The target is the iron-sulfur cluster assembly protein CyaY from Sutterellaceae.

Target sequence: MNQTLFIEKAEALLRKVEDSDALSMADADRSGNVLTIEFDSGEQIVINIQTPTEQVWLASRVTGGFHFSWDGEAWKDSDGEDFWSVLGRAASQLSGETVTFE

Starting nanobody binder, numbered sequentially: EVQLVESGGGVVQPGGSLRLSCAASGFTVSDYDMSWVRQAPGKGPEWVSSIFSFVDVKMYADSVKGRFTISRDNSKNTLYLQMNSLRPEDTALYYCAKDTGDYEEAIRSSQGTLVTVSS

Predicted complex (target, then binder):
Amino acid sequence: MNQTLFIEKAEALLRKVEDSDALSMADADRSGNVLTIEFDSGEQIVINIQTPTEQVWLASRVTGGFHFSWDGEAWKDSDGEDFWSVLGRAASQLSGETVTFE
Amino acid sequence: EVQLVESGGGVVQPGGSLRLSCAASGFTVSDYDMSWVRQAPGKGPEWVSSIFSFVDVKMYADSVKGRFTISRDNSKNTLYLQMNSLRPEDTALYYCAKDTGDYEEAIRSSQGTLVTVSS
């Protein structure tokens, strides 16, 4: 994937996360390539656009760190886990509510 | 002024170990995600490792996983890279970077520390 297309896809992904009603219980803050989602507990999910590797990174205390690559249809890690599935799992654990994405 | 000063490099035989240090000033290391990046002669920057400050998560490039350990000492405002089982392929200038993402600024902003792995 060329770098321009990667940036376009990664920016679209972060915008979808920022705009998601499913995360209405948390505070999302975007600073450049980093999107931080903070829950009432002070726990966070950090989502980072990593241009040199053409990946989107997700890190949280409950899930650890993930590297997602665009496979032509979705953002997947090397084990085939989907970005939205991992985000939903992390957000559900940190919020104490069921968080799912459509 | 933000400043990062790398040290601890040197010449070591294959299989050897080194610990790199990155002393930070102008900001608090624990408030930011921090990275190690390396650049071999004639090559572009290669990401090595990152530590995410608020989630205490460490990530590694596949080429160094199991051999390198990133850490920090908040009392000294210093980031570390423990490198074990060094290989000739690890020969590079090593830089630390504040935040993750674009490493070209880190390379422009510091001298790095040279690691040479050679018989």

All structures and changes in binding described here are computed predictions, not laboratory measurements.

## Trial 1: V55L

Q: In the starting design, the first baseline, binder Val55 rests against target Gln44, Ala59 and Ser60. What would you expect V55L to do to binding?

A: Essentially no change is predicted, and the baseline stays. Leucine trades those partners for target Arg61, so the gain and losses may cancel out.

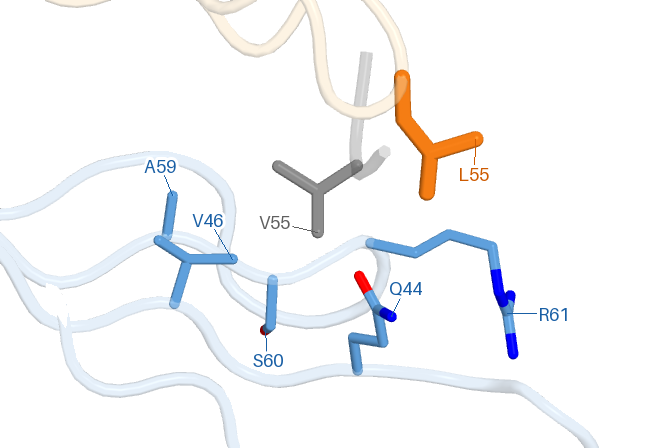
V55L, with the old side chain gray, the new one orange, and target Gln44, Ala59, Ser60 and Arg61 blue. Here and below, any dashes link polar atoms that lie close in one sampled model; the description keeps to bonds found in a majority of the models.

## Trial 2: Y103D

Q: Binder Tyr103 hydrogen-bonds to target Gln50 and lies against Pro52. True or false: Y103D weakens predicted binding.

A: True, and tyrosine stays. The variant cannot be placed reliably on the target. A short, charged aspartate probably substitutes poorly for an aromatic ring against proline.

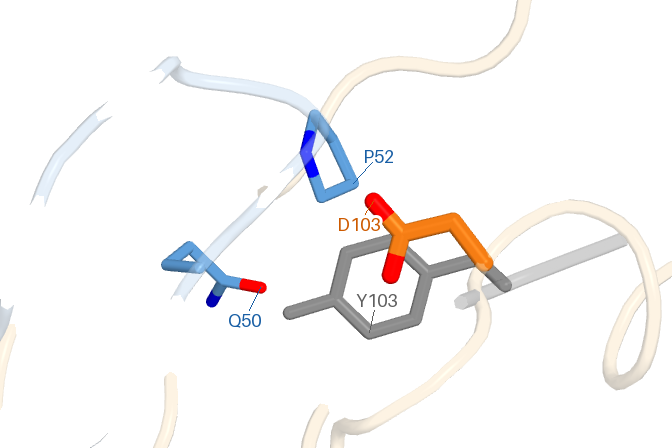
Y103D laid onto the earlier design's pose, with target Gln50 and Pro52.

## Trial 3: F54Y

Q: Binder Phe54 leans on target Gln44. What does F54Y do to the modelled strength of the complex?

A: It weakens it, so the baseline stands. The replacement adds only a hydroxyl, yet the binding arrangement becomes uncertain, leaving no contacts to explain the decline.

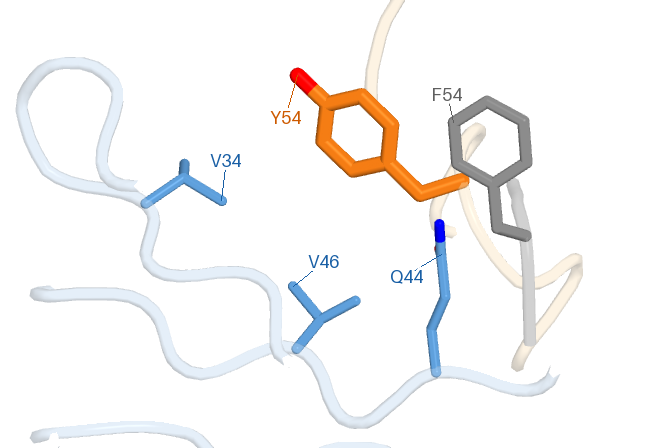
F54Y with target Val34, Gln44 and Val46.

## Trial 4: S50F

Q: Binder Ser50 just grazes target Trp57. Relative to the baseline, is the S50F variant predicted to bind more tightly or more loosely?

A: Neither, and serine stays. The new ring meets target Trp57, and binder Trp47 gains target Thr53. However, binder Phe52 loses target Trp57, and binder Val55 loses target Ala59 and Ser60. The extra bulk seems only to redistribute the packing.

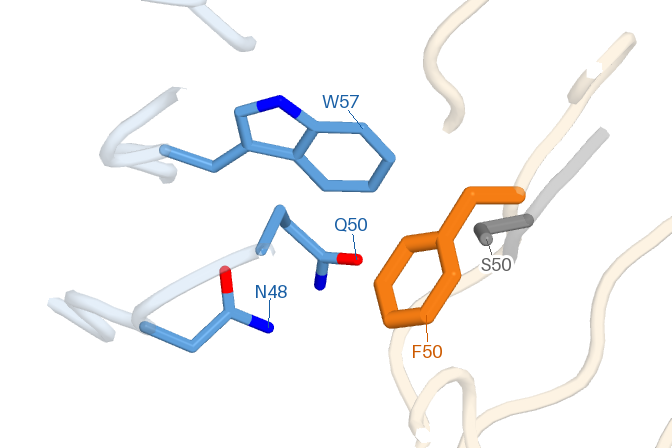
S50F with target Asn48, Gln50 and Trp57.

## Trial 5: K58P

Q: Binder Lys58 has no consistent contact with the target. Would the K58P variant be preferred over the baseline?

A: Yes, it is predicted to bind better and becomes the baseline. Proline only brushes target Gly65, but binder Trp47, Ser50 and Met59 gain packing against target Thr53, Trp57 and Phe66 respectively, while binder Val55 loses target Ser60. Proline restricts the backbone, so it may help by holding its neighbors in a suitable shape.

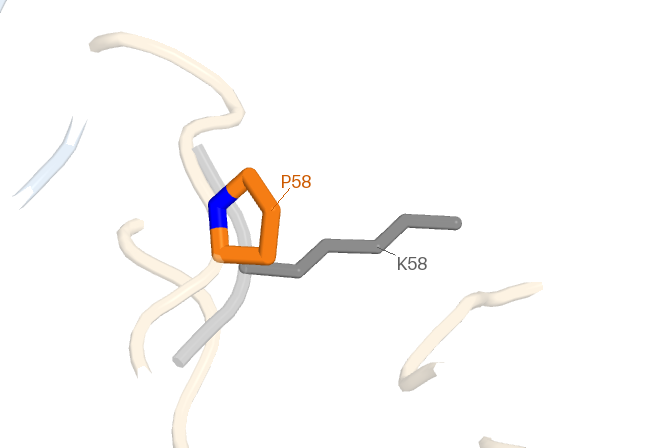
K58P, with no target residue close enough to draw.

## Trial 6: F52W

Q: Binder Phe52 sits against target Val46, Trp57 and Ala59. Imagine a version differing from the baseline only by F52W. How would its predicted affinity compare?

A: It is lower, and the baseline stands. Tryptophan keeps those partners and also reaches target Asn48. The larger ring may crowd these target strands, so touching more need not mean fitting better.

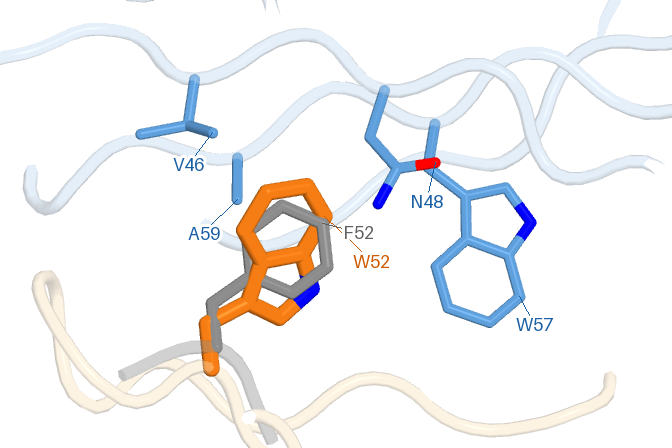
F52W with target Val46, Asn48, Trp57 and Ala59.

## Trial 7: F54Y

Q: With K58P in place, binder Phe54 only skims target Gln44. What would you anticipate from F54Y now?

A: Predicted binding is essentially unchanged, and phenylalanine stays. Tyrosine skims the same glutamine, while binder Val57 gains target Ser60. The contrast with trial 3 suggests that a replacement's effect depends on the surrounding design.

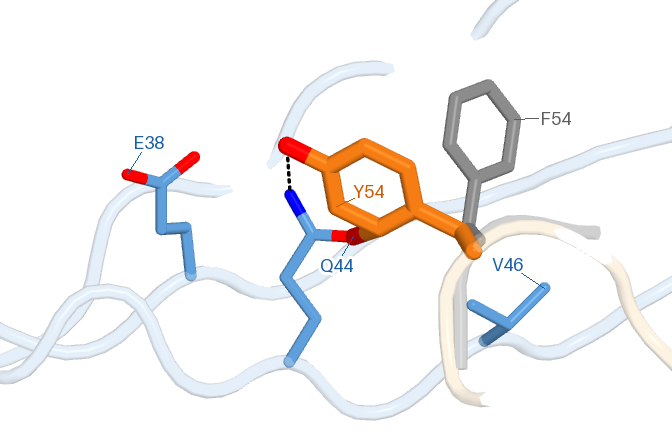
F54Y with target Glu38, Gln44 and Val46.

## Trial 8: F52L

Q: Binder Phe52 contacts target Val46, Trp57 and Ala59. True or false: F52L makes the modelled binding weaker.

A: False. Predicted binding strengthens, and F52L joins K58P in the baseline. Leucine retains only target Trp57, but binder Phe54 and Val55 both gain target Val46. Given the decline with tryptophan, a smaller hydrophobic side chain here probably lets nearby residues settle against the target.

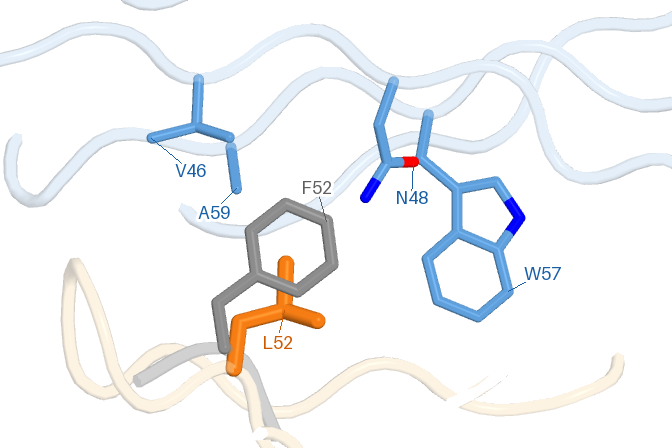
F52L with target Val46, Asn48, Trp57 and Ala59.

## Trial 9: Y103V

Q: Binder Tyr103 rests on Pro52, in a target helix. What does Y103V do to the predicted strength of the complex?

A: It weakens it, so tyrosine stays. Valine makes no lasting target contact. Although hydrophobic, it is probably too short to stand in for the ring.

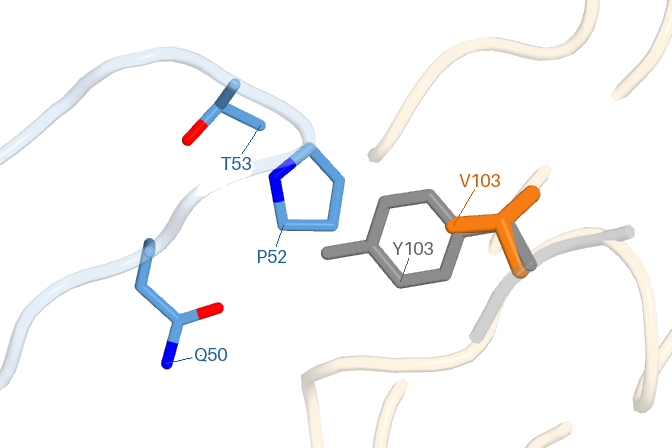
Y103V with target Gln50, Pro52 and Thr53.

## Trial 10: T100L

Q: Binder Thr100 hydrogen-bonds to target Gln50 in this baseline. Is the T100L variant expected to be a tighter or a looser binder?

A: Neither; predicted affinity is about level, and threonine stays. Leucine gives up the hydrogen bond and settles against target Pro52 and Trp57, apparently an even exchange of polar for nonpolar contact.

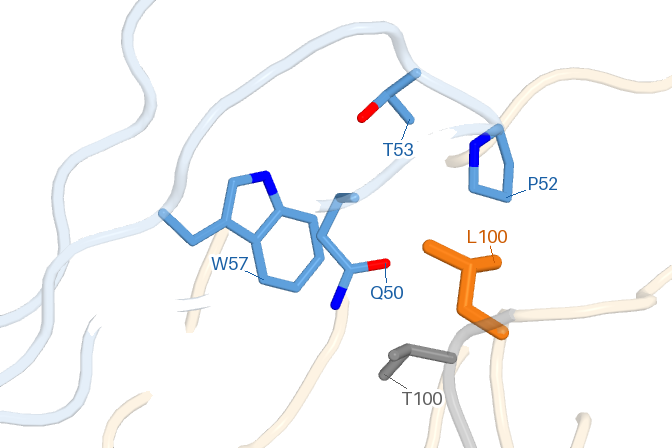
T100L with target Gln50, Pro52, Thr53 and Trp57.

## Trial 11: M59Q

Q: Binder Met59 lies across target Trp57, Gly65, Phe66 and His67. Would the M59Q variant be preferred for engaging the target?

A: No, the baseline is predicted to bind far better and is kept. No dependable arrangement emerges for the variant. Glutamine is about as long as methionine, so the likely problem is placing a polar amide on this largely aromatic patch.

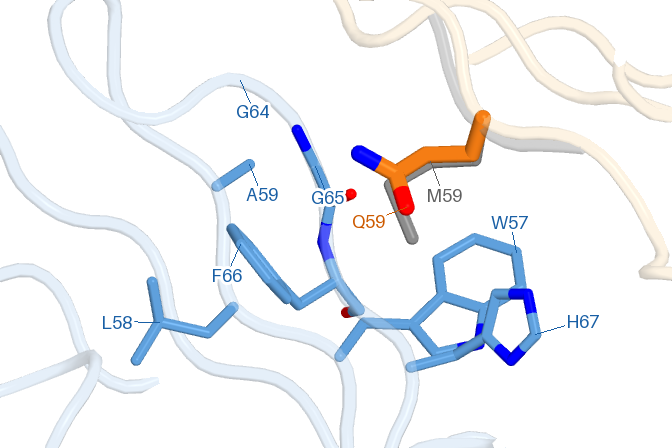
M59Q laid onto the earlier design's pose, with target Trp57, Gly65, Phe66 and His67.

## Trial 12: V57F

Q: Binder Val57 nestles against target Ala59 and Gly64. If V57F were the only difference from the baseline, how would computed affinity compare?

A: It is far lower, and valine stays. Phenylalanine keeps both partners and adds target Gly65, so the contacts alone do not explain the drop. These small target residues allow a close approach to the backbone, which a bulky ring may hinder.

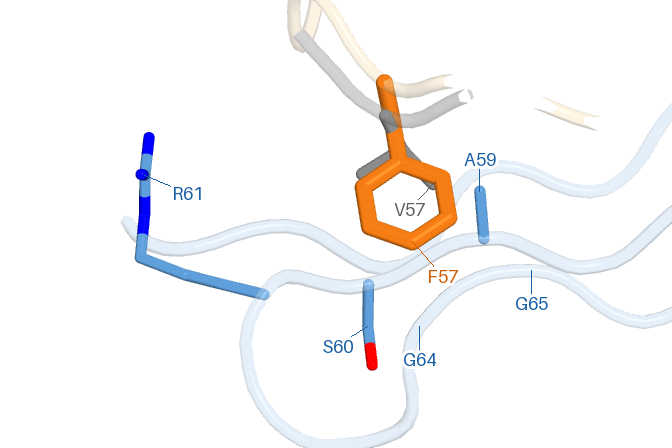
V57F with target Ala59, Gly64 and Gly65.

## Trial 13: T100Y

Q: Binder Thr100 holds its hydrogen bond to target Gln50. If you tried T100Y, what outcome would you anticipate?

A: Predicted binding declines, and threonine stays. Tyrosine finds no stable partner, and binder Phe54 loses target Val46. Unlike leucine, the ring seems to offer nothing in return for the lost hydrogen bond.

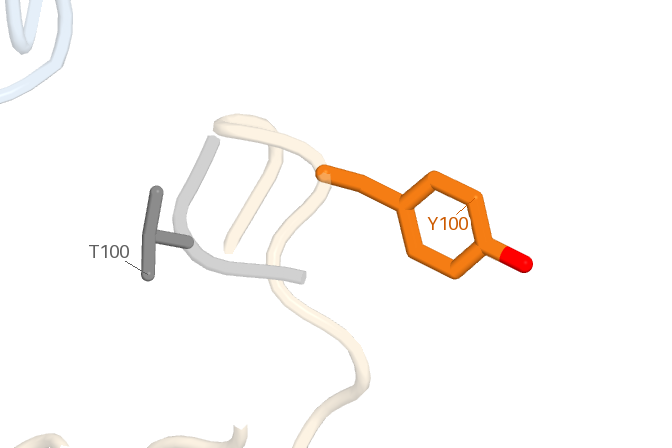
T100Y, with the old binder laid onto the new pose and no target residue close enough to draw.

## Trial 14: D31S

Q: Binder Asp31 has no regular partner on the target. True or false: D31S weakens predicted binding.

A: False; it barely shifts, and the baseline stands. Serine does not engage the target either, so the charge at this position appears to matter little.

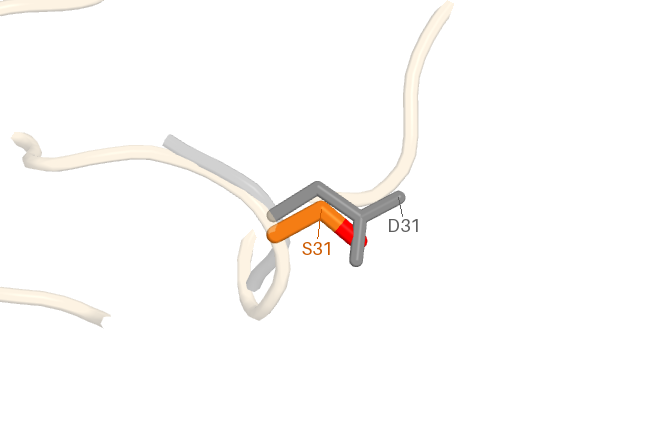
D31S, with no target residue near enough to show.

## Trial 15: Y103K

Q: Binder Tyr103 lies against target Pro52. What does Y103K do to the computed strength of the complex?

A: It weakens it greatly, and tyrosine stays. The variant's placement is uncertain. Lysine has length but no flat face, and together with aspartate and valine it suggests that the aromatic ring is what suits this proline.

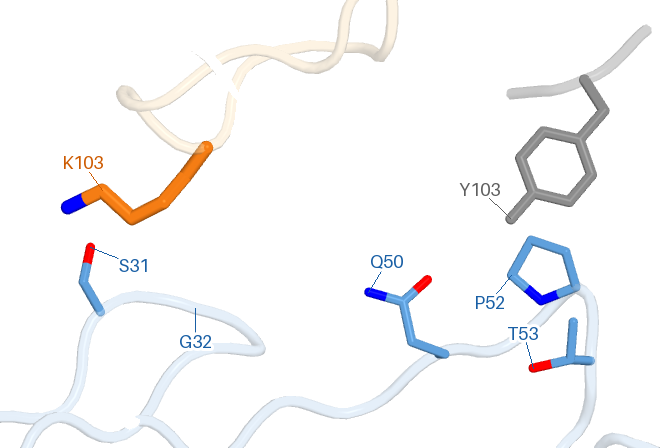
Y103K laid onto the earlier design's pose, with target Gln50, Pro52 and Thr53.

## Trial 16: F54S

Q: Binder Phe54 now contacts target Thr36, Gln44 and Val46. Is the F54S variant predicted to bind more tightly or more loosely than the baseline?

A: More tightly, so F54S joins K58P and F52L. Serine only grazes target Gln44 and Val46, but binder Val55 gains target Gln44 and binder Val57 gains target Ser60. Removing the ring, which tyrosine retains, may let those valines sit closer.

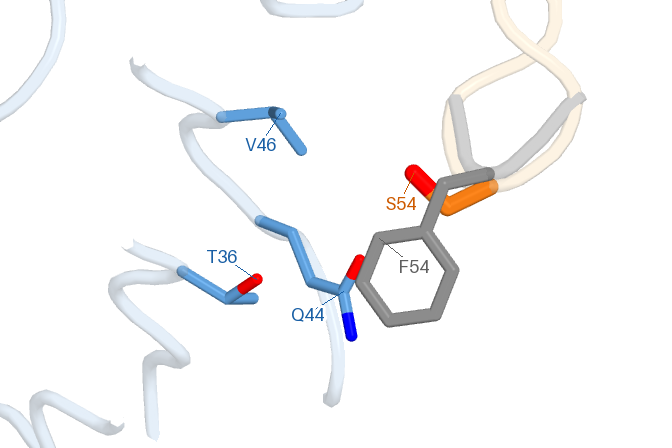
F54S with target Thr36, Gln44 and Val46.

## Trial 17: V57F

Q: Binder Val57 now touches target Ala59, Ser60 and Gly64. Would V57F be preferred over this baseline?

A: No, the baseline is predicted to bind far better and stays. The ring contacts target Gly64 and Gly65 but loses Ala59 and Ser60, and binder Met59 loses target His67. A large drop on both baselines suggests there is too little room here.

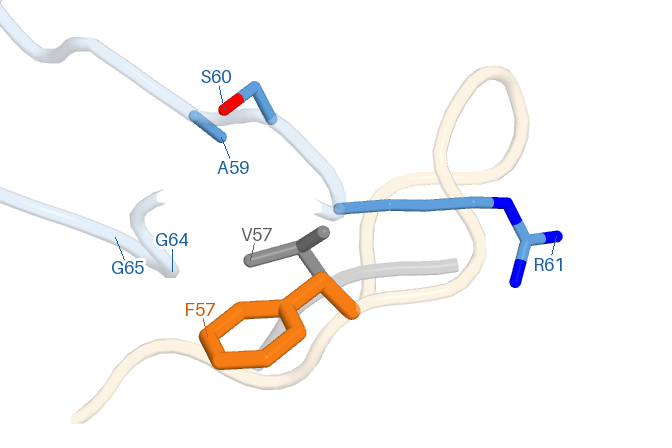
V57F with target Ala59, Ser60, Gly64 and Gly65.

## Trial 18: V57Q

Q: Binder Val57 still sits against target Ala59, Ser60 and Gly64. Imagine changing the baseline only by V57Q. How would predicted affinity compare?

A: It is far lower, and valine stays. The variant has no reliable placement to inspect. Glutamine is longer and more polar than valine, and either property could disturb this close fit.

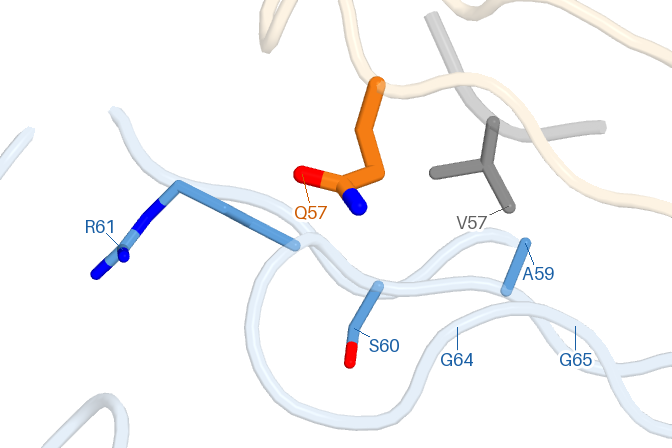
V57Q with target Ala59, Ser60 and Gly64.

## The overall best design

The best design carries F52L, F54S and K58P. It is predicted to bind far better than the starting design, and its interface is modelled with confidence.

Final sequence: EVQLVESGGGVVQPGGSLRLSCAASGFTVSDYDMSWVRQAPGKGPEWVSSILSSVDVPMYADSVKGRFTISRDNSKNTLYLQMNSLRPEDTALYYCAKDTGDYEEAIRSSQGTLVTVSS

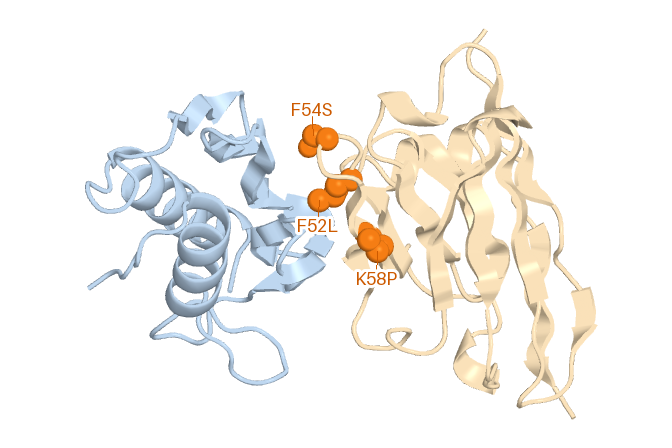
The whole final complex, with the target pale blue, the binder pale orange and the side chains that differ from the start as orange spheres.

## What this target wants from a binder

The predictions favor largely nonpolar packing around target Trp57, which binder Trp47, Ser50, Leu52, Met59 and Thr100 all touch. Hydrogen bonds complete the interface, from binder Thr100 to target Gln50, binder Asp62 to target Ser78, and the backbone of binder Tyr60 to target His67.

The most sensitive binder positions tried are 57, 59 and 103. The predictions favor compact valine at 57, flexible and nonpolar methionine at 59, and aromatic tyrosine at 103. They also favor leucine at 52, small serine at 54 and proline at 58, each apparently helping other residues fit. Binder positions 31, 50 and 55 tolerate the replacements tried, and 100 accepts threonine or leucine.

In the binder, the predictions argue against a bulky or long polar side chain at 57, an amide at 59, a short or charged one at 103, tryptophan at 52 and tyrosine at 100.